The target is a barstar (barnase inhibitor) domain-containing protein from a Flavobacteriales bacterium.

Target sequence, possibly a single domain: MDSITVMLDGTDVPNLRLFFKEIVKELQFPRYTNNIQTFEEQINDLSWLNGDKVRISISNAKNFLIEEDQQIRKTILGILLAAMENDQASSPILVIVSKD

Starting nanobody, numbered sequentially along the chain: QVQLVESGGGLVQPGGRLRLSCAASGFTGKIKLMQWYRQSPGTERELVAAITMKRGKTDYGDSVKGRFTISRDNAKTTVYLEMNSLKPEDTATYYCSALLASGAYWGRGTQVTVSS

Predicted starting complex, target first:
Amino acid sequence: MDSITVMLDGTDVPNLRLFFKEIVKELQFPRYTNNIQTFEEQINDLSWLNGDKVRISISNAKNFLIEEDQQIRKTILGILLAAMENDQASSPILVIVSKD
Amino acid sequence: QVQLVESGGGLVQPGGRLRLSCAASGFTGKIKLMQWYRQSPGTERELVAAITMKRGKTDYGDSVKGRFTISRDNAKTTVYLEMNSLKPEDTATYYCSALLASGAYWGRGTQVTVSS
């Protein structure tokens, strides 16, 4: 089993557009992703990754999505956290938040 | 008042064992993930172990896999790190973290020193 690590420096992803751009690129999302619903569908699928384990590492968490409304930040984190617990996903996800 | 309290650190000989605990209290939201990470002076933070609170899925840093075991006690909202076959390279401050939909929280850390 291989692993894929997505490194999200919060200072580099202060809004949804940049977050989607990075996550789509690193996880090779097959569908165009510019909204939360399409992101949620794909992060819970991951069938194109052939069972590889996915680690999403968030650093500088204070700045992560800082330009977005607080509810949007909670929604994105909630989606990631739910994906970690999803037994139906083809590739397991773990979200790691670094101190800083 | 939200609190994460690490304990169990100390001085131990190479090859020794140590058990860290992290007790969470005062959280109004549901904790989804707890993790241990470590940092030595002059180095970057390193994931040690993580566990999801609902289903207990675990992950480990490559340098500790096979030697360390993370576990949880949901009744006490506490996670543990069992550290076996300790090496001088394991010397670091060990930090506990809790992740909720509202954000991440960190403890103050506990020192582990592995020295002959």

All structures and binding outcomes here are computed, not measured.

## Mutant 1: K32Y

Lys32, in the binder's CDR1 loop, rests against target Leu81. In the models, K32Y appears to boost binding greatly, and this mutant becomes the current lead.

Tyr32 touches both Leu81 and Glu85 on a target helix. Glu85 gains a salt bridge to binder Lys30 but loses hydrogen bonds to binder Thr52 and Lys54. The aromatic ring probably covers this partly nonpolar surface better than a charged lysine does.

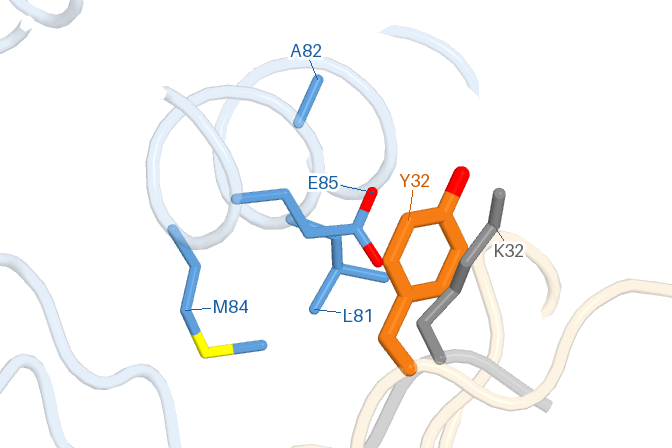
K32Y, with the old side chain gray, the new one orange, and target Leu81, Ala82, Met84 and Glu85 blue. The close-ups each come from a single predicted structure, whose polar contacts are dashed; the text goes by what most predictions agree on, which may be fewer bonds.

## Mutant 2: Y32K+G103V

Binder Tyr32 contacts target Leu81 and Glu85, while Gly103 in CDR3 grazes target Leu77. Applied together, the changes are predicted to be very detrimental to binding.

No reliable complex emerges. Restoring lysine could explain the loss by itself, so the valine's effect is unknown.

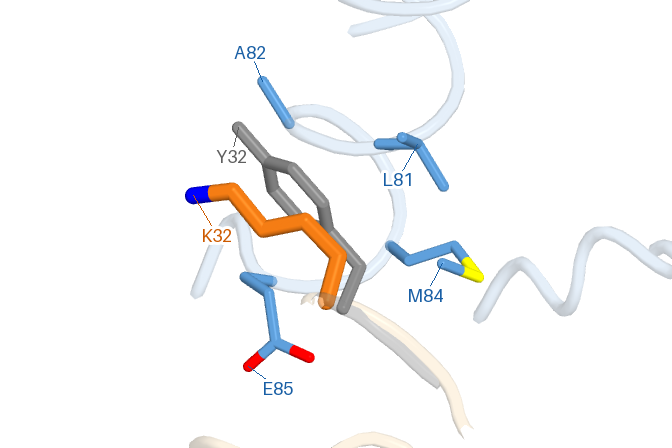
Y32K beside target Leu81, Ala82, Met84 and Glu85.

## Mutant 3: R55K

Arg55 in CDR2 lies against target Asp87 and forms a salt bridge with it. The mutant is modelled as neither stronger nor weaker than the current lead, which keeps arginine.

Lysine gives up the packing but preserves the bridge, suggesting that charge matters more than shape here.

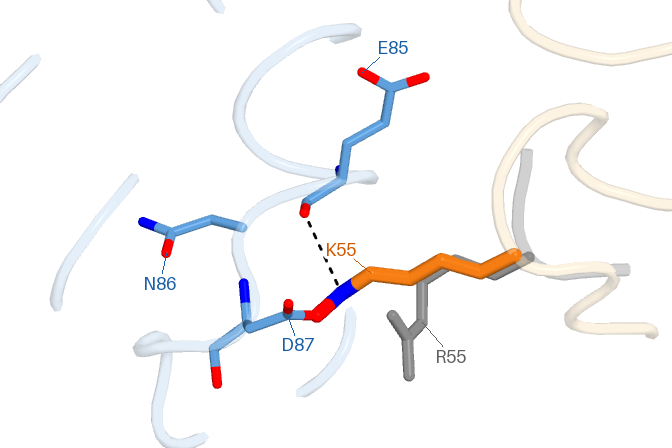
R55K near target Glu85, Asn86 and Asp87.

## Mutant 4: L100D

Leu100 in CDR3 only brushes target Leu77 and Leu81. By prediction, L100D compromises binding severely.

Aspartate touches them just as lightly, but other contacts shift: CDR2 gains backbone hydrogen bonds to target Glu85, binder Lys30 and Tyr32 lose hold of it, and binder Leu99 leaves target Val95. A charge beside two leucines may be costly to desolvate, or may disturb the loop.

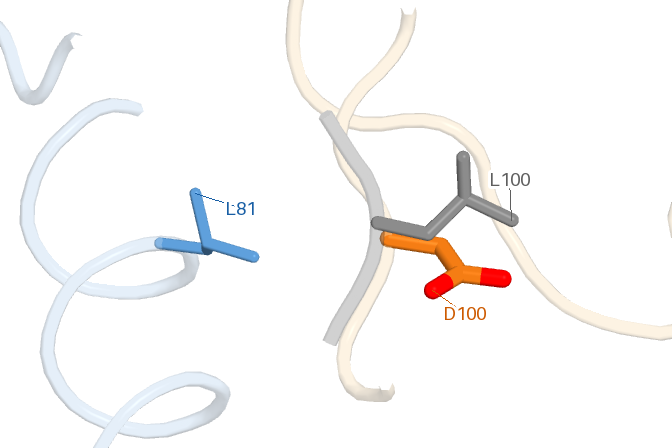
L100D next to target Leu81.

## Mutant 5: R55P+S102K

Binder Arg55 pairs with target Asp87, and Ser102 in CDR3 just reaches target Lys74. This combination is predicted to be highly detrimental.

The salt bridge disappears, and Pro55 and Lys102 only skim target Met84 and Leu77, respectively. The lost charge pair is a plausible cause, although proline's rigidity or the added lysine could contribute.

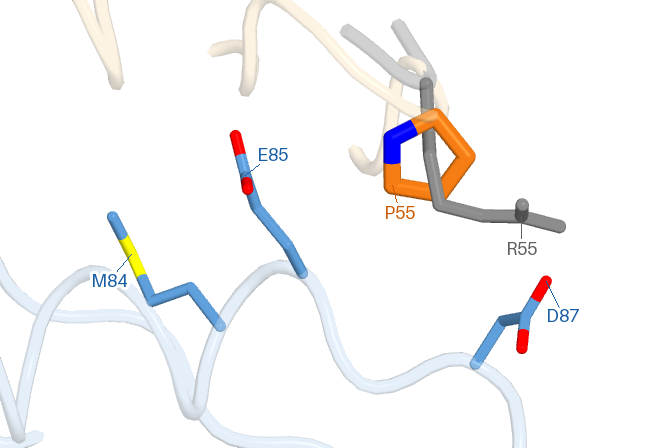
R55P with target Met84, Glu85 and Asp87.

## Mutant 6: L33I

Leu33 in CDR1 sits against target Met84 and Leu94. Built from the current lead, this mutant is computed to be much the weaker binder.

Isoleucine keeps both partners, and binder Tyr37 even gains contact with target Ile96. The contacts do not explain the loss.

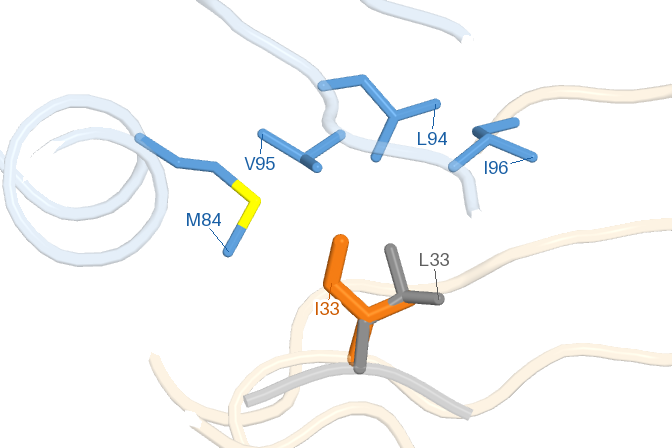
L33I among target Met84, Leu94, Val95 and Ile96.

## Mutant 7: Y32R+L99M

Binder Tyr32 touches target Leu81 and Glu85, and Leu99 in CDR3 nestles among target Leu81, Val95 and Val97. In the models, the pair appears to weaken binding sharply.

The binder can no longer be placed with confidence. Both changes border target Leu81 and may spoil its nonpolar packing, but their effects cannot be separated.

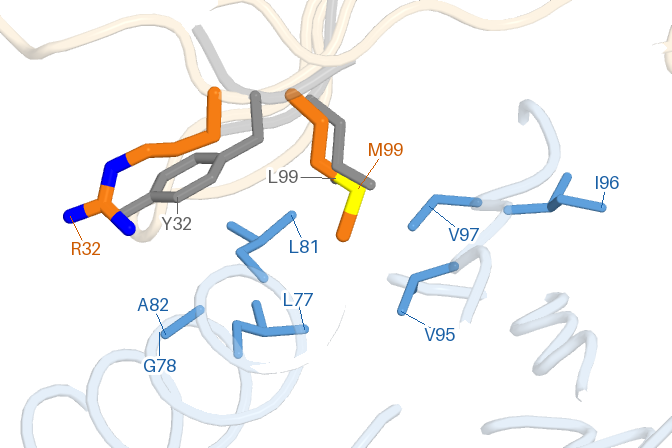
Y32R+L99M around target Leu81, Ala82, Val95 and Val97.

## Mutant 8: L33S+A101P

Binder Leu33 contacts target Met84 and Leu94, and Ala101 in CDR3 contacts target Lys74. Together, the changes are predicted to be beneficial, and both enter the current lead.

Ser33 retains only Met84, while Pro101 reaches target Gly78 as well as Lys74. Binder Gln35 moves its hydrogen bond from the backbone of target Val97 to that of Val95, and binder Tyr37 meets target Ile96. Binder Tyr32 exchanges target Glu85 for Ala82, and binder Lys30 loses its salt bridge. Serine may let the interface resettle, and proline may stiffen CDR3 against the helix, but neither is tested alone.

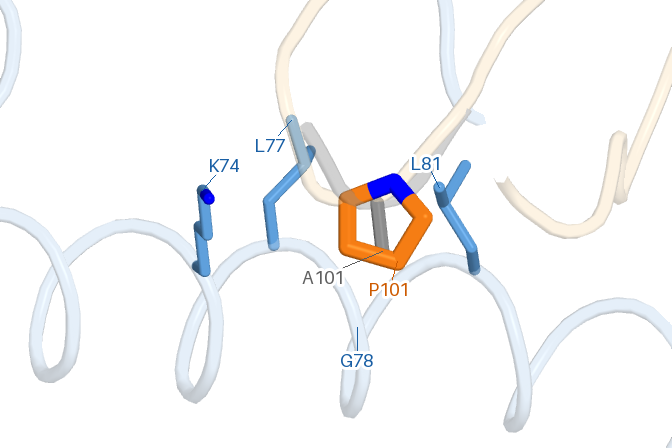
A101P facing target Lys74, Leu77, Gly78 and Leu81.

## Mutant 9: L100P

Binder Leu100 makes glancing contact with target Leu77 and Leu81. The proline mutant is modelled as the weaker binder.

Pro100 retains only a faint touch on Leu81. Since aspartate also fares poorly, leucine may serve mainly to support the shape of CDR3.

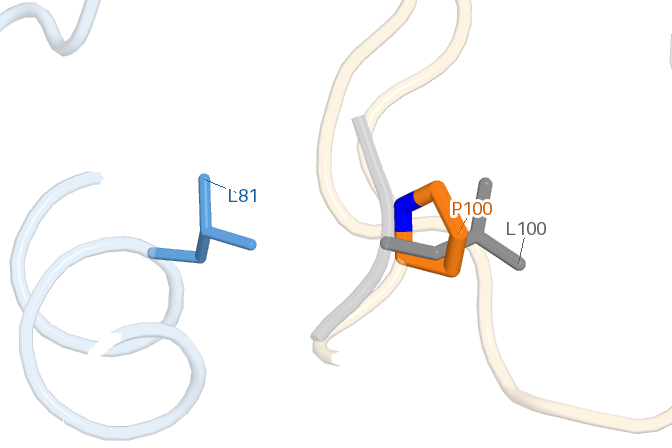
L100P beside target Leu81.

## Mutant 10: Y32F+S33H

Binder Tyr32 covers target Leu81 and Ala82, and binder Ser33 meets target Met84. The predictions indicate that this pair badly compromises binding.

Phe32 loses Ala82, while His33 stays on Met84. Hydrogen bonds from binder Gln35 and Lys57 to the target backbone vanish. The larger histidine may displace its neighbours, though the missing tyrosine hydroxyl could also matter.

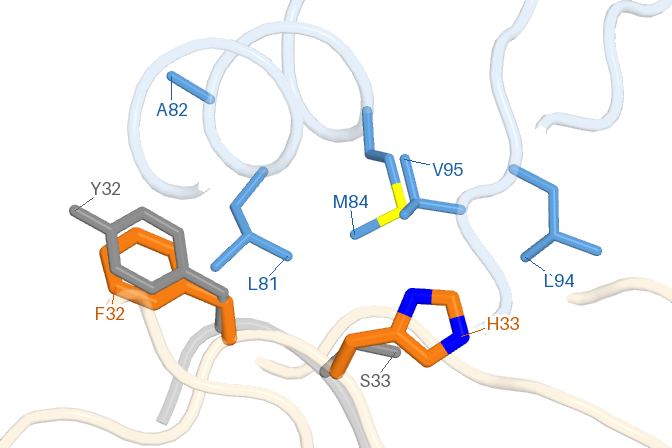
Y32F+S33H with target Leu81, Ala82, Met84, Leu94 and Val95.

## Mutant 11: R55K+D59E

In CDR2, Arg55 hydrogen-bonds to target Glu85 and pairs with Asp87. Binder Asp59 bridges to target Lys53 and Arg55 and touches Leu94. The combination is predicted to benefit binding and becomes the current lead.

Lys55 preserves the hydrogen bonds and salt bridge. Glu59 keeps target Lys53 and Leu94 but loses target Arg55, and binder Leu99 gains contact with target Val95. R55K was neutral on an earlier lead, so glutamate's longer reach may be what helps, but it is not isolated.

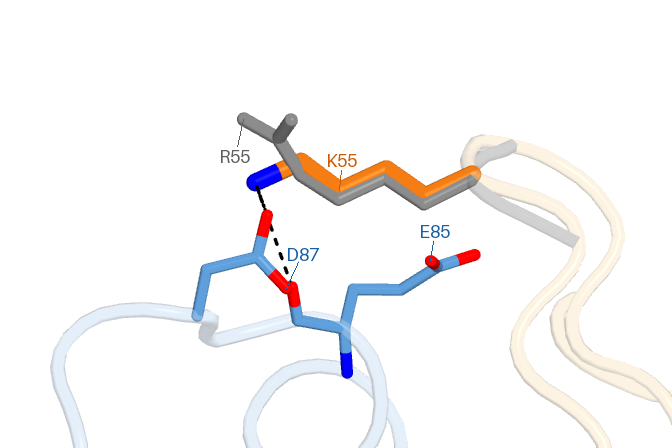
R55K alongside target Glu85 and Asp87.

## Mutant 12: S33N

Binder Ser33 now only grazes target Met84. The asparagine mutant is expected to bind far more weakly.

Yet Asn33 presses on Met84 and hydrogen-bonds to the backbone of target Val95, while binder Glu59 gains a bridge to target Arg55. These gains do not explain the result. Perhaps burying a larger polar group costs more than its hydrogen bond repays.

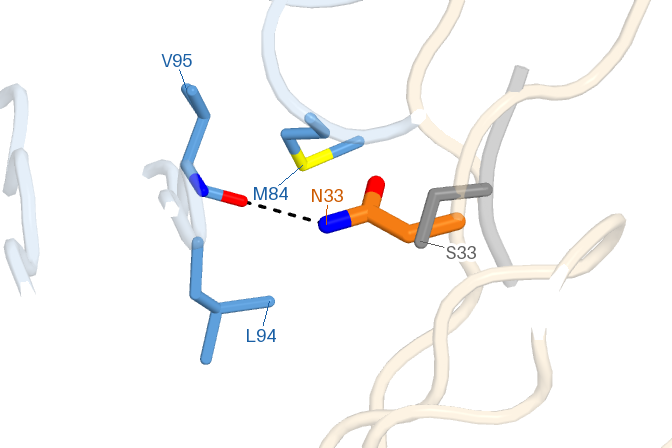
S33N near target Met84, Leu94 and Val95.

## Mutant 13: K54V+K55R

Binder Lys54 and Lys55 both lie against target Glu85 and hydrogen-bond to it, and Lys55 also pairs with target Asp87. In the models, the changes appear neutral, and neither is kept.

Val54 and Arg55 preserve all these interactions. Position 54 bonds through its backbone, which probably explains why valine can stand in.

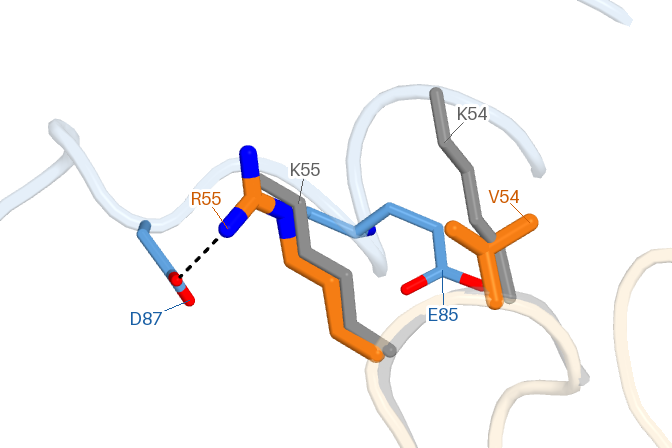
K54V+K55R facing target Glu85 and Asp87.

## Mutant 14: K54N+E59M

Binder Lys54 holds target Glu85, while binder Glu59 pairs with target Lys53 and touches Leu94. Applied to the current lead, these changes are predicted to be strongly detrimental.

No dependable binding arrangement is found. Methionine cannot form the salt bridge, a likely cost, but asparagine may share the blame.

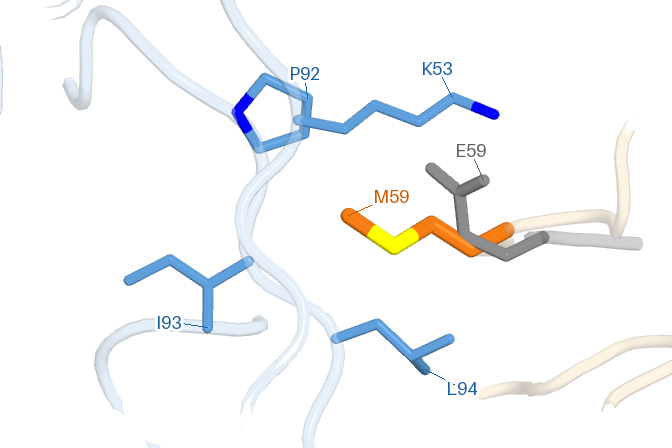
E59M beside target Lys53, Pro92, Ile93 and Leu94.

## Mutant 15: Y32I+M53W

Binder Tyr32 rests on target Leu81 and Ala82, and the backbone of Met53 in CDR2 bonds to target Glu85. This mutant is computed to be a far weaker binder.

Its position on the target is too uncertain to interpret. Either the branched isoleucine or the bulky tryptophan might fit poorly beside the helix.

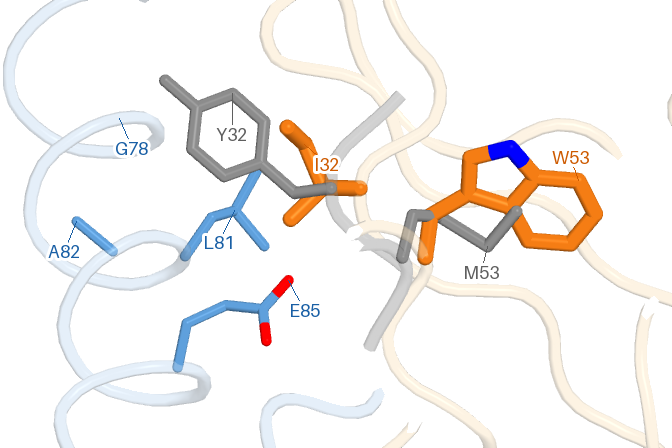
Y32I+M53W with target Gly78, Leu81, Ala82 and Glu85.

## Mutant 16: P101S+A104H

In CDR3, Pro101 touches target Lys74 and Gly78, and Ala104 touches target Val97. By prediction, the pair compromises binding.

Ser101 loses Gly78, while His104 keeps Val97. Binder Tyr37 trades its packing on target Ile96 for a hydrogen bond to the Val97 backbone, and binder Trp106 leaves target Ser98. A looser loop or crowding by histidine could be responsible.

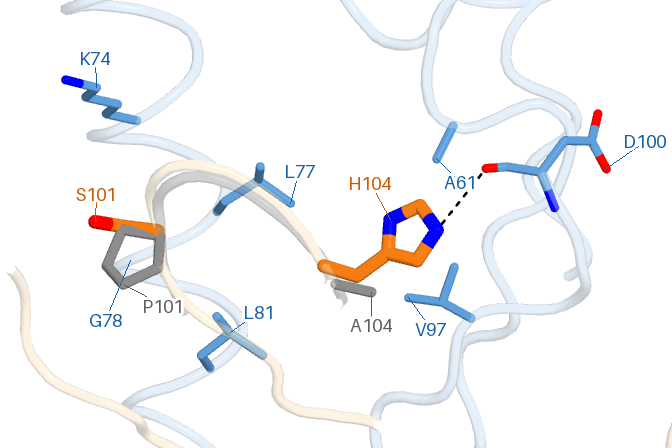
P101S+A104H near target Lys74, Leu77, Gly78, Leu81 and Val97.

## Mutant 17: S33F

Binder Ser33 makes only marginal contact with target Met84. Phenylalanine here is predicted to be very harmful to binding.

The ring reaches target Met84, Val95, Ile96 and Val97. However, binder Tyr32, Met53 and Leu99 lose their respective contacts with target Ala82, Glu85 and Val95. The ring probably acts as a wedge, making its own contacts at its neighbours' expense.

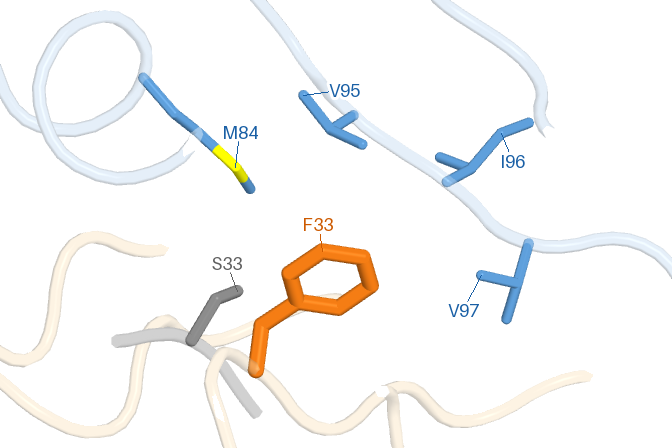
S33F among target Met84, Val95, Ile96 and Val97.

## Mutant 18: T52Y+K54N

Thr52 in CDR2 sits against target Met84 and Glu85, and both it and binder Lys54 hydrogen-bond to Glu85. The mutant is modelled as much weaker than the current lead.

Tyr52 keeps Met84 but bonds to the backbone of target Ile93 instead. Asn54 retains its backbone bond to Glu85, whereas binder Met53 and Lys55 lose theirs. Tyrosine may push the loop away, although K54N, present in two unfavorable mutants, cannot be cleared.

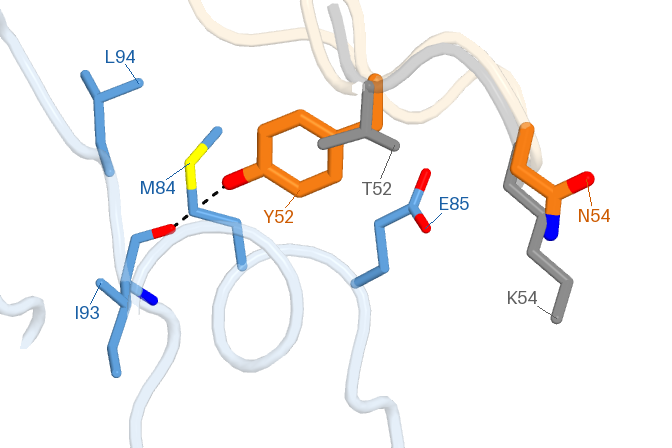
T52Y+K54N around target Met84, Glu85, Ile93 and Leu94.

## Mutant 19: Y32M+S102G

Binder Tyr32 covers target Leu81 and Ala82, and binder Ser102 brushes target Lys74. In the models, the pair appears neutral, so the current lead stands.

Both new residues keep those contacts, though binder Leu99 loses target Val95. Flexible, nonpolar methionine seems able to cover the same patch as tyrosine.

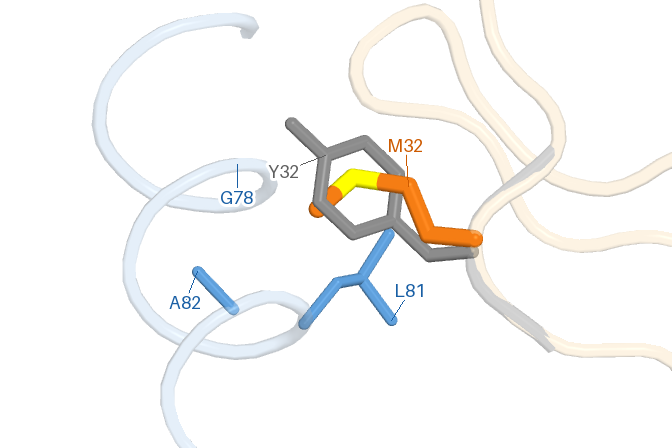
Y32M beside target Gly78, Leu81 and Ala82.

## What the target wants

The best design is mutant 11, carrying K32Y+L33S+R55K+D59E+A101P. It is predicted to bind far better than the starting nanobody, with a confidently modelled interface.

Final sequence: QVQLVESGGGLVQPGGRLRLSCAASGFTGKIYSMQWYRQSPGTERELVAAITMKKGKTEYGDSVKGRFTISRDNAKTTVYLEMNSLKPEDTATYYCSALLPSGAYWGRGTQVTVSS

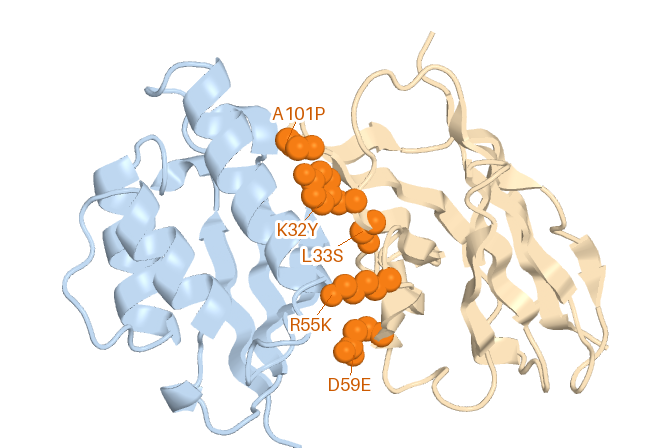
The final complex, with the target pale blue, the binder pale orange, and side chains that differ from the start as orange spheres.

The predictions favor uncharged, largely nonpolar cover for the target helix. Binder Tyr32 on target Leu81 and Ala82 is the best-supported choice, with methionine a possible substitute. Binder Pro101 against target Lys74 and Gly78 is favored in combination with a small serine at position 33. Along the target strand from Val95 to Val97, binder Tyr37, Leu47, Leu99 and Ala104 supply packing, and Gln35 supplies a hydrogen bond.

For CDR2, the models favor polar partners. Binder Thr52 and the backbone of residues 53 to 55 hold target Glu85. Lysine or arginine at binder position 55 pairs with target Asp87, and glutamate at 59 pairs with target Lys53.

The predictions argue against lysine at binder position 32, isoleucine, asparagine or phenylalanine at 33, and aspartate or proline at 100. Removing the CDR2 salt bridges or adding bulky rings at 52 or 53 also looks unfavorable, though that evidence comes only from paired changes. As position 33 shows, extra contacts do not guarantee better predicted binding.